Nanobody design against D,D-heptose 1,7-bisphosphate phosphatase

The target is D,D-heptose 1,7-bisphosphate phosphatase from the Bacteroidota/Chlorobiota group: MGISRKVKKAVFLDRDGVINELIYNETGMEYEPPHRTEDIKIIKGVAEALGKLRDNGFELFIISNQPDYAKGKTSLDNLSLVRNKFMEILNKDREIVKEDFYCYHHPEGVTDGFSIDCDCRKPKTLSVDKAVNKYEIDRSSSWMIGDRETDIECGINSQLNTILIKNKYNLYHGKVKPDYTADDLFSAAKIILNKKL

The starting nanobody, numbered sequentially along its chain: QVQLQESGGGLVQPGGSLRLSCAASGSDYDFHNNGWYRQDPGKGRELVALIVDGRKINYAGSVKGRFTISRDNAKNTVYLEMSSLKPEDTAVYYCNAIGRRRGGDAYLFWGQGTQVTVSS

In silico complex, binder last:
């Protein structure tokens, strides 16, 4: 009758610029997510970092805004192929990433049904809230890692600990302050593992 | 052996106020996460207010500015101050807490619930 349930700890991860390298588009003069499965390049040290986090009892989740379909730049099928390839790569040997959460919406999009300001779009917290409820996650022992201000804002709005990955392509002039900064996911994992309890 | 007991519920007129309490007893746990949830018949529990690490506070949008969550560490008690109550606030209110024994795992505990009814 006295019901207690053991809670879990988690790391919520942005994808692009944290897990994988960005691709330079010379025409637009900007760095972009990979557009094809062949363009996916996992950042050095990420596989080891994710493995160490799993070995220390963290459930791992991907939270990613991917608005290119909403913006008319690609198909849902293509986004799905890239999404599925990421999971295949990361979970090749064992379940490293428990679940991914993608938001395909954008309020300034051009695609019917996807041109909305969805609660799944960071910095809004729907995706984190779903994972927390589904897997009984303890927010106080859990982390958001991202390379953009919207990731840090999402983590704060979700009552998570936050780490900003320093990225020379995205200047951080934030209204919000991360709990920590790190040069890459490997360094972020070391911060997390040294802050036990 | 851990028990969370809600109290302070009842019948109140629209615009009225109530203070809910959640007292922890029989505990050798350190509770740093505390929450209030509410449930309409036939629906799942909805988050109302949350304290994480004893410091980070969040409210559901529907109660922002009207409800305040707080904790009295000396009494091991969490409160929900409810003001400007509306008929749609009628629900069973549950508290929960996440706590850890020294050197152990963390666990989630729920209270039994207390009825709040705002007369229409």
């Amino acid at each position: 009758m006295g019901i207690s349930r053991k809670v879990k700890k988690a790391v919520f991860l942005d994808r692009d610029g944290v897990i994988n390298e960005l691709i330079y588009n010379e025409t637009g003069m900007e760095y972009e997510p990979p557009h094809r499965t062949e363009d996916i390049k996992i950042i050095k040290g990420v596989a080891e970092a994710l493995g160490k986090l799993r070995d220390n009892g963290f459930e791992l989740f991907i939270i990613s805004n991917q608005p290119d379909y909403a913006k008319g730049k690609t198909s849902l099928d293509n986004l799905s192929l890239v999404r599925n390839k990421f999971m295949e790569i990361l979970n090749k040997d064992r379940e490293i990433v428990k679940e991914d959460f993608y938001c395909y919406h954008h309020p300034e999009g051009v695609t019917d049904g996807f041109s909305i300001d969805c609660d799944c779009r960071k910095p809004k917290t729907l995706s984190v809230d779903k994972a927390v409820n589904k897997y009984e996650i303890d927010r106080s022992s859990s982390w958001m890692i991202g390379d953009r201000e919207t990731d840090i804002e999402c983590g704060i709005n979700s009552q998570l600990n936050t780490i900003l990955i320093k990225n020379k392509y995205n200047l951080y002039h934030g209204k919000v302050k991360p709990d920590y900064t790190a040069d890459d996911l490997f360094s972020a994992a070391k911060i997390i593992l040294n802050k036990k309890l | 052996q851990v028990q969370l007991q809600e109290s302070g519920g009842g019948l109140v007129q629209p615009g009225g106020s109530l203070r809910l309490s959640c007292a922890a007893s029989g505990s050798d746990y350190d509770f740093h996460n505390n929450g209030w949830y509410r449930q309409d018949p036939g629906k799942g529990r909805e988050l109302v207010a949350l304290i994480v690490d004893g410091r980070k506070i969040n409210y559901a949008g529907s109660v922002k500015g009207r409800f305040t969550i707080s904790r009295d560490n000396a009494k091991n008690t969490v409160y929900l101050e409810m003001s400007s109550l509306k008929p749609e606030d009628t629900a069973v209110y549950y508290c929960n807490a996440i706590g850890r024994r020294r050197g152990g795992d963390a666990y989630l505990f729920w209270g039994q619930g207390t009825q709040v009814t705002v007369s229409s």

All structures and outcomes here are computed by a model, plausible but untested by experiment.

The first design carries A106V's change of alanine to valine and a second CDR3 mutation, written together as A106→V/F109→H. The nanobody's A106 hydrogen-bonds to the target's V7, backbone to backbone, and F109 rests against the target's S4. Predicted affinity is much lower, so the starting sequence is kept. The model cannot place the variant reliably. A branched valine may crowd the backbone pairing, or histidine may be too polar to replace phenylalanine.

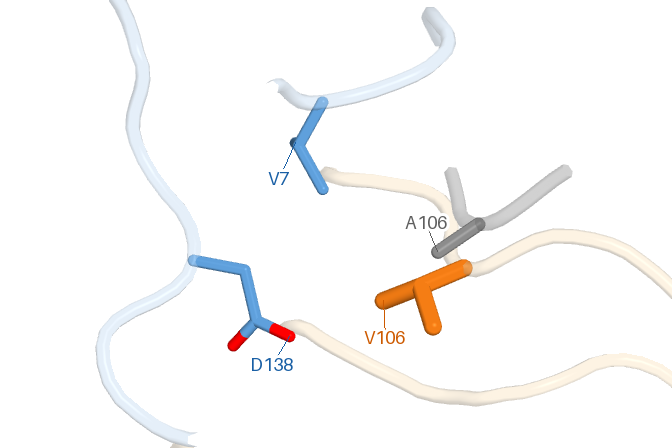
A106→V near the target's V7 and D138, with the old side chain gray, the new one orange and target residues blue. Throughout, dashed lines are the polar contacts of just the one model drawn; the text counts only contacts that most of the models share.

Next comes Y107→W/F109→Y, again in CDR3. Y107 lies along the target's S4, R5 and K6, and F109 meets S4. This design scores below the starting one and is dropped. Both new rings keep those contacts, and backbone hydrogen bonds appear from the nanobody's K56 and W110 to the target's Q159 and I3, respectively. The contacts do not explain the decline.

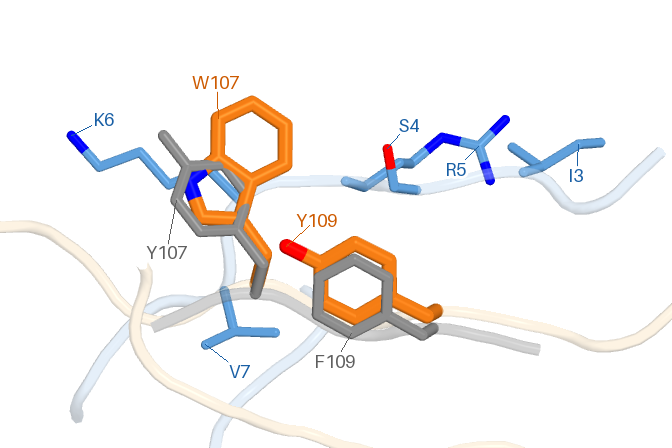
Y107→W/F109→Y beside the target's I3, S4, R5, K6 and V7.

Y107→I/L108→P replaces the ring on the target's S4 to K6 and its neighbor, whose backbone pairs with the target's R5. The modelled interface deteriorates sharply, and no dependable binding position emerges. Proline has no amide hydrogen to donate and probably disrupts the pairing, while isoleucine lacks tyrosine's flat face.

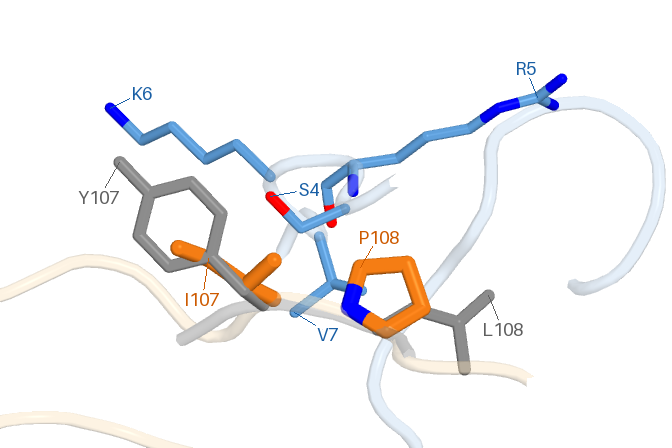
Y107→I/L108→P, laid onto the earlier pose, with the target's S4, R5, K6 and V7.

I98→V/Y107→T shrinks two CDR3 side chains. I98 touches the target's V7 and D138, and Y107 covers S4 to K6. The result scores far below the starting design, with its placement uncertain. Losing the ring is the larger chemical change and the likelier cause, though this pair cannot separate the two.

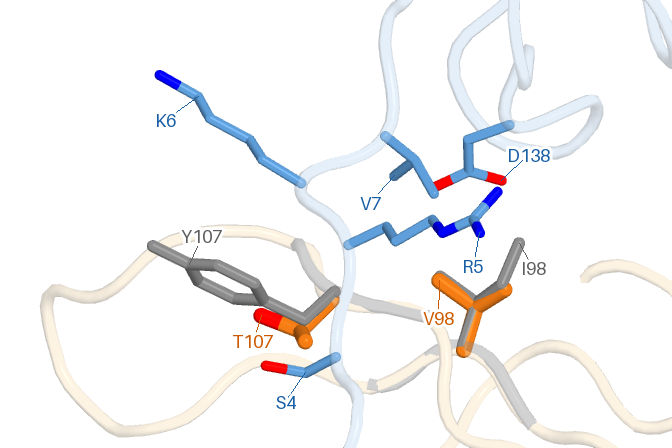
I98→V/Y107→T, overlaid on the earlier pose, near the target's S4 to V7 and D138.

In R100→S/Y107→L, a CDR3 arginine that only grazes the target's L197 changes along with the tyrosine on S4 to K6. Predicted affinity is far lower. S100 has no lasting contact, and L107 reaches S4 and K6 but misses R5. In CDR2, V52 loses the target's R139 and D53 loses S140. Leucine may cover this stretch too poorly to hold the nanobody in position.

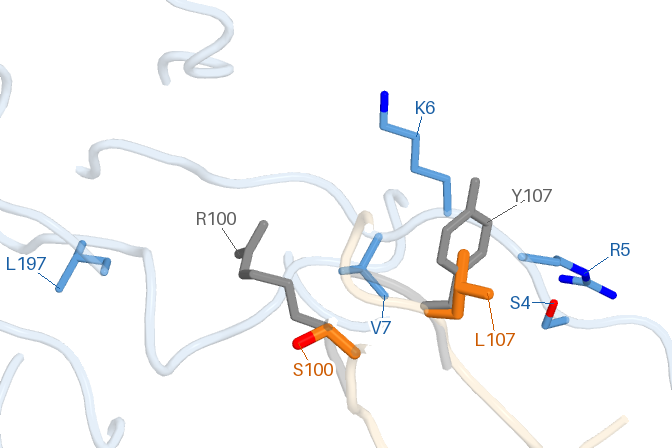
R100→S/Y107→L with the target's S4 to V7 and L197.

K56→I/I98→T alters a CDR2 lysine lying against the target's Q159 and the isoleucine that meets V7 and D138. The modelled interface deteriorates badly, leaving the binding position unresolved. Isoleucine cannot offer lysine's long reach or polar tip, and threonine puts a hydroxyl by the nonpolar V7. Either could be responsible.

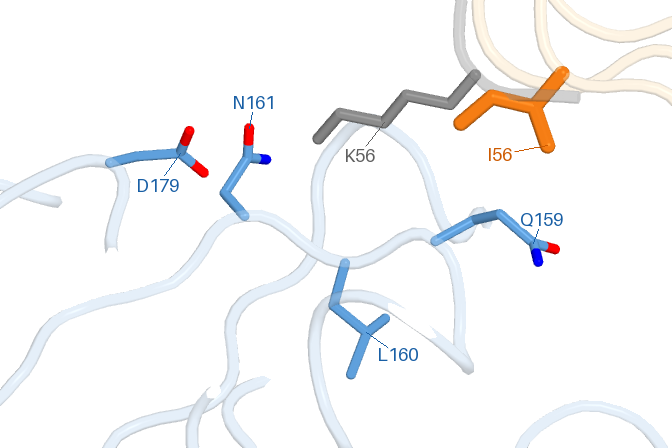
K56→I near the target's Q159, L160, N161 and D179.

With I98→L/F109→Y, the side chain on the target's V7 and D138 changes its branching, and the ring on S4 gains a hydroxyl. Conservative as both mutations are, the design scores far below the starting one, and the model finds no trustworthy arrangement. Y109 gave a placeable complex alongside W107, so leucine's shape at 98 is the stronger suspect.

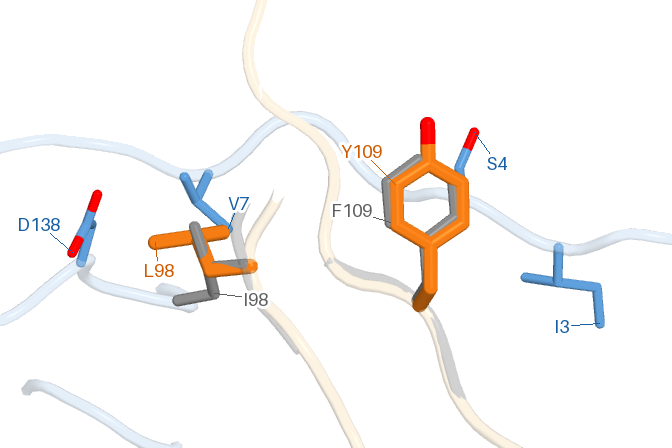
I98→L/F109→Y, superposed on the earlier pose, with the target's I3, S4, V7 and D138.

V52→T/L108→Q adds polarity in two loops. V52 in CDR2 sits against the target's R139, S140 and Q159, while L108 pairs with the backbone of R5. Predicted affinity is much lower. Q108 keeps that pairing, touches the target's V7 and hydrogen-bonds to E136, but T52 holds no consistent contact and the neighboring D53 leaves S140. Losing the nonpolar CDR2 contact probably outweighs what glutamine adds.

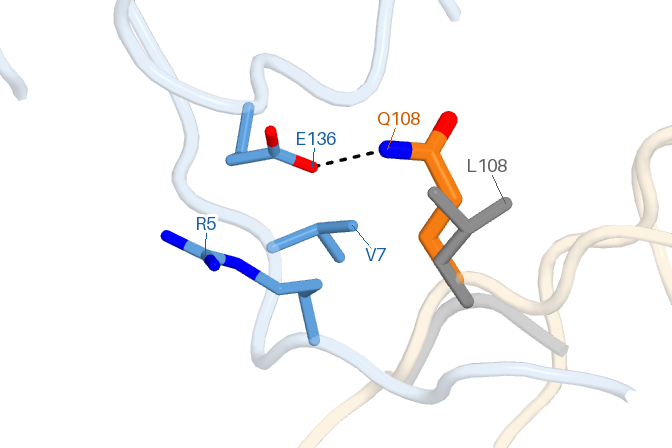
L108→Q beside the target's R5, V7 and E136.

I98→L/Y107→F pairs leucine at the position touching the target's V7 and D138 with removal of the hydroxyl from the ring on S4 to K6. The modelled interface deteriorates severely, and the starting sequence remains the best design so far. Placement is again unreliable, as in the previous design with L98, which suggests that leucine fits poorly here.

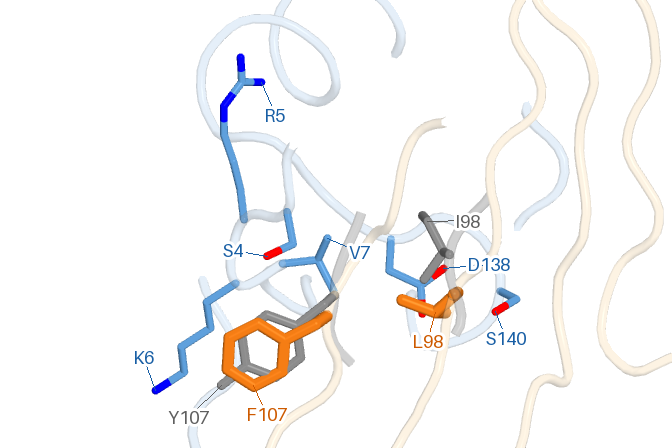
I98→L/Y107→F with the target's S4 to V7, D138 and S140.

N58→G/Y107→F removes a CDR2 side chain that leans on the target's Q159 and again puts phenylalanine at the position along S4 to K6. Predicted affinity is higher, and both mutations are carried into the new best design so far. F107 keeps the tyrosine's contacts, so the hydroxyl seems dispensable, while G58 only brushes Q159. Glycine might relieve crowding or let CDR2 settle, but the contacts do not explain the gain, and neither mutation is tested alone.

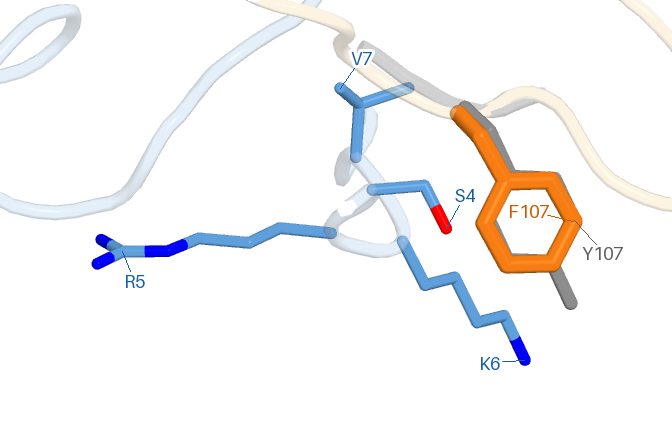
Y107→F against the target's S4, R5, K6 and V7.

On that background, D105→W/F109→A replaces the CDR3 aspartate that touches and forms a salt bridge with the target's K6, and the ring on S4. It scores far below the best design so far and cannot be positioned with confidence. Tryptophan has no charge to pair with K6, and alanine offers little surface, so both probably remove support from CDR3.

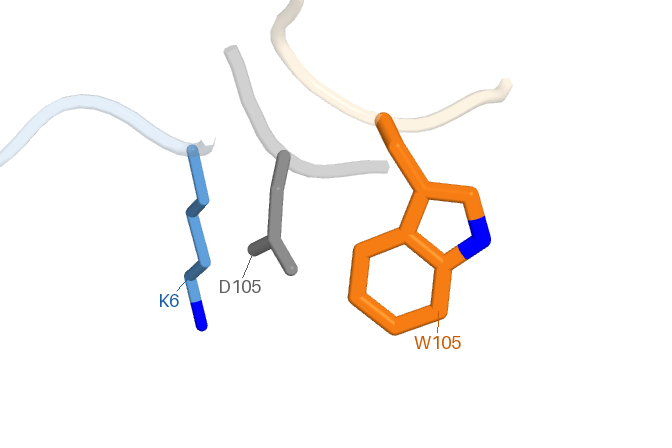
D105→W, laid onto the earlier pose, next to the target's K6.

I98→V/F107→Y shortens the side chain on the target's V7 and D138 and restores the hydroxyl to the ring along S4 to K6. The modelled interface improves, making this the best design so far, with G58, V98 and Y107. V98 keeps V7 but no longer touches D138, Y107 makes the same contacts as phenylalanine, and the nanobody's K56 gains a hydrogen bond to the target's N161. Valine may leave more room for the charged D138, although the credit cannot be divided. Its presence here also points to T107 as the trouble in the earlier I98→V/Y107→T design.

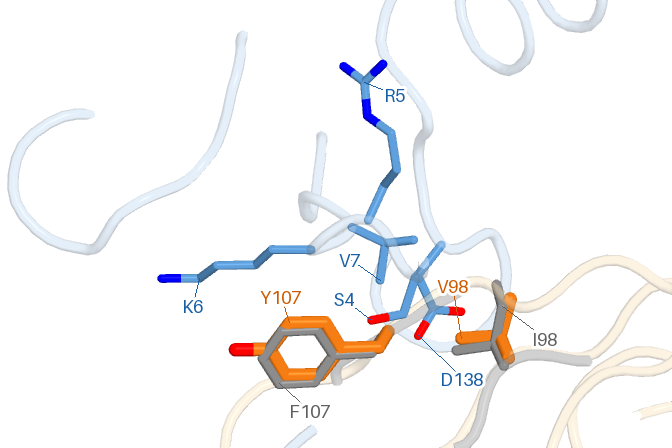
I98→V/F107→Y with the target's S4 to V7 and D138.

I57→L/F109→P changes a CDR2 residue in marginal contact with the target's Q159 and the CDR3 ring on S4. Predicted affinity is far lower than for the best design so far, and the model settles on no clear placement. Proline seems the likelier cause, since it removes the ring and constrains the backbone right beside the pairing of L108 with the target's R5.

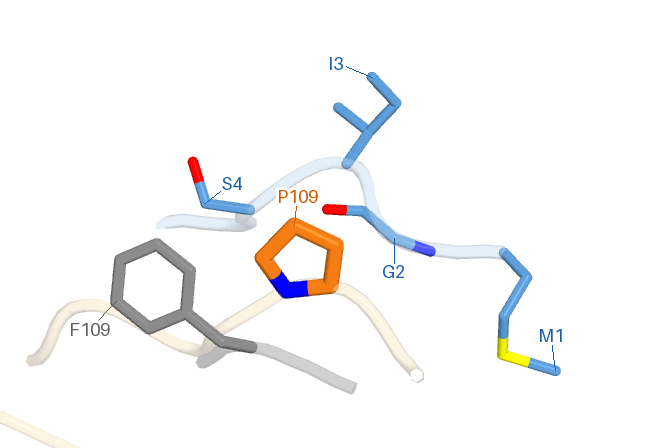
F109→P, overlaid on the earlier pose, near the target's M1, G2, I3 and S4.

D53→H/F109→Y modifies the CDR2 aspartate against the target's S140 and, once more, the ring on S4. This design scores far below the best design so far. Y109 still meets S4, but H53 has no stable contact and CDR2 rearranges. The nanobody's R55 now touches and hydrogen-bonds to the target's N161 and forms a salt bridge with D179. Meanwhile V52 loses R139, and K56 loses both Q159 and a hydrogen bond to the backbone of L160. The arginine's gains apparently fail to make up for these losses.

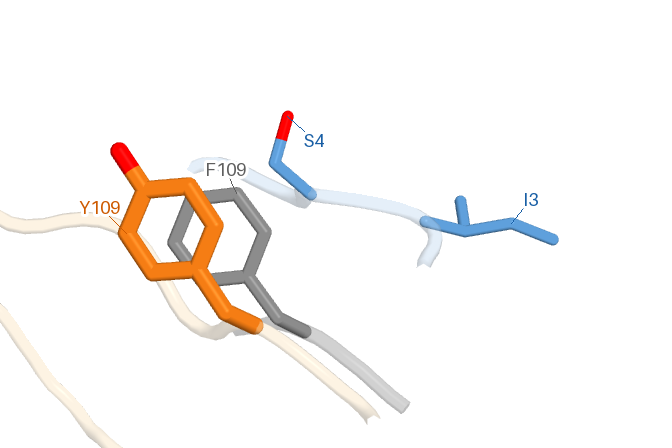
F109→Y beside the target's I3 and S4.

D53→S/K56→S puts two serines in CDR2. D53 touches the target's S140, while K56 lies against Q159 and hydrogen-bonds to N161 and the backbone of L160. The modelled interface deteriorates greatly. S53 keeps no regular contact and S56 only skims Q159, while the nanobody's R55 takes up contacts with Q159 and N161, including a hydrogen bond to the latter. Serine is probably too short to stand in for lysine, and both replacements of D53 coincide with R55 engaging, which hints that the aspartate helps set the loop's position.

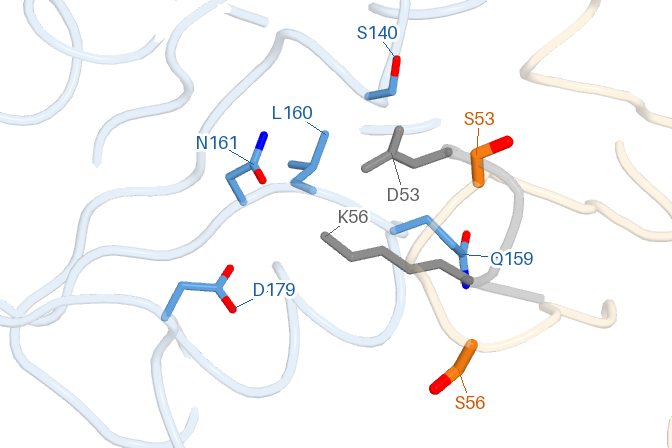
D53→S/K56→S with the target's S140, Q159, L160, N161 and D179.

R100→F/D105→P removes two charges from CDR3. R100 is in faint contact with the target's D138 and L197, and D105 forms the salt bridge with K6. Predicted affinity is much lower, with no credible placement. Proline cannot make the salt bridge and may distort the approach to the paired backbone at A106, though phenylalanine could also contribute.

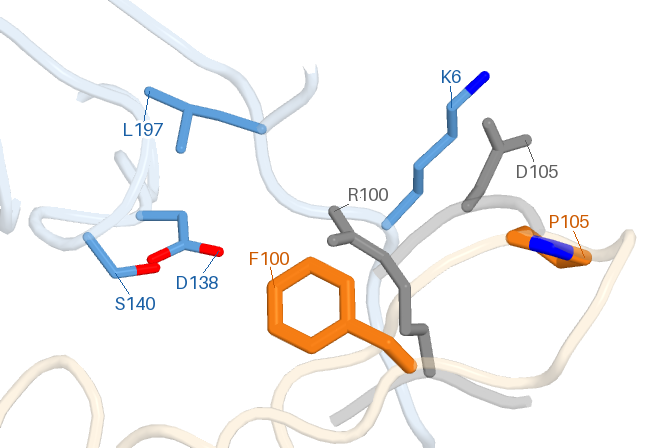
R100→F/D105→P, superposed on the earlier pose, near the target's K6, D138, S140 and L197.

N33→D/V98→I changes the CDR1 asparagine that hydrogen-bonds to the target's D138 and lengthens the valine on V7. The design scores below the best design so far and is not kept. I98 regains its contact with D138, but D33 puts a negative charge close to that same aspartate. Repulsion in place of a hydrogen bond is the likely cost, although isoleucine may share the blame.

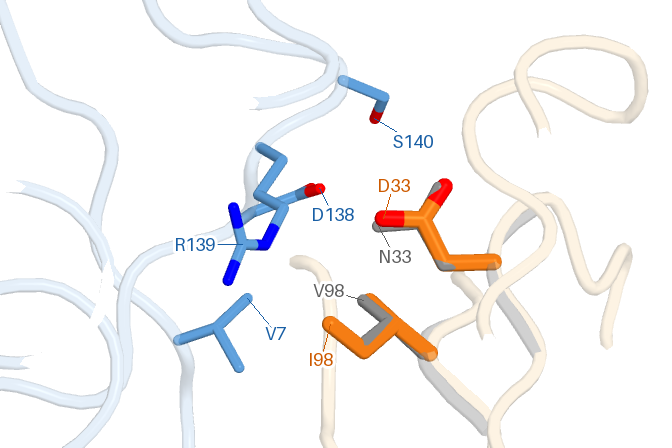
N33→D/V98→I with the target's V7, D138, R139 and S140.

The best design overall is the one produced by I98→V/F107→Y. Because position 107 returns to tyrosine, it differs from the start only by N58→G/I98→V. It scores far above the starting design, and the model is moderately confident in its interface.

Its sequence is: QVQLQESGGGLVQPGGSLRLSCAASGSDYDFHNNGWYRQDPGKGRELVALIVDGRKIGYAGSVKGRFTISRDNAKNTVYLEMSSLKPEDTAVYYCNAVGRRRGGDAYLFWGQGTQVTVSS

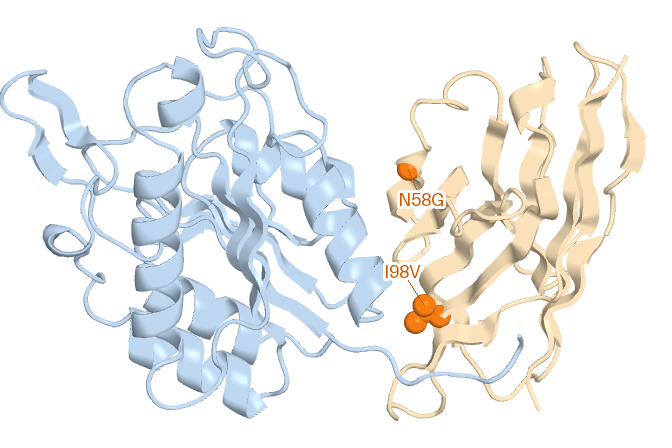
The whole final complex, with the target pale blue, the nanobody pale orange and side chains that differ from the start as orange spheres.

The predictions favor a binder that lays CDR3 along the target's N-terminal stretch, with the backbones of A106 and L108 pairing with the target's V7 and R5. The side chains around them are an acid at 105 for the target's K6, tyrosine or phenylalanine at 107 across S4 to K6, phenylalanine at 109 on S4, and a small, branched, nonpolar valine at 98 on V7.

On the adjoining patch, they favor hydrogen-bond donors facing the target's D138: the nanobody's N33, and H32, which also bonds to S140. In CDR2, the nonpolar L50 and V52 cover the target's R139 and Q159, V52 and D53 meet S140, and the long K56 reaches Q159, L160 and N161. Glycine at 58 accompanies both improvements.

The predictions disfavor proline in or beside the paired CDR3 segment, nonaromatic residues at 107, leucine at 98, a polar residue at 52, replacement of D53 or K56, and negative charge next to the target's D138. Since mutations come in pairs, each of these preferences is an inference. New hydrogen bonds and salt bridges bring no predicted benefit in the designs that also lose their established CDR2 contacts.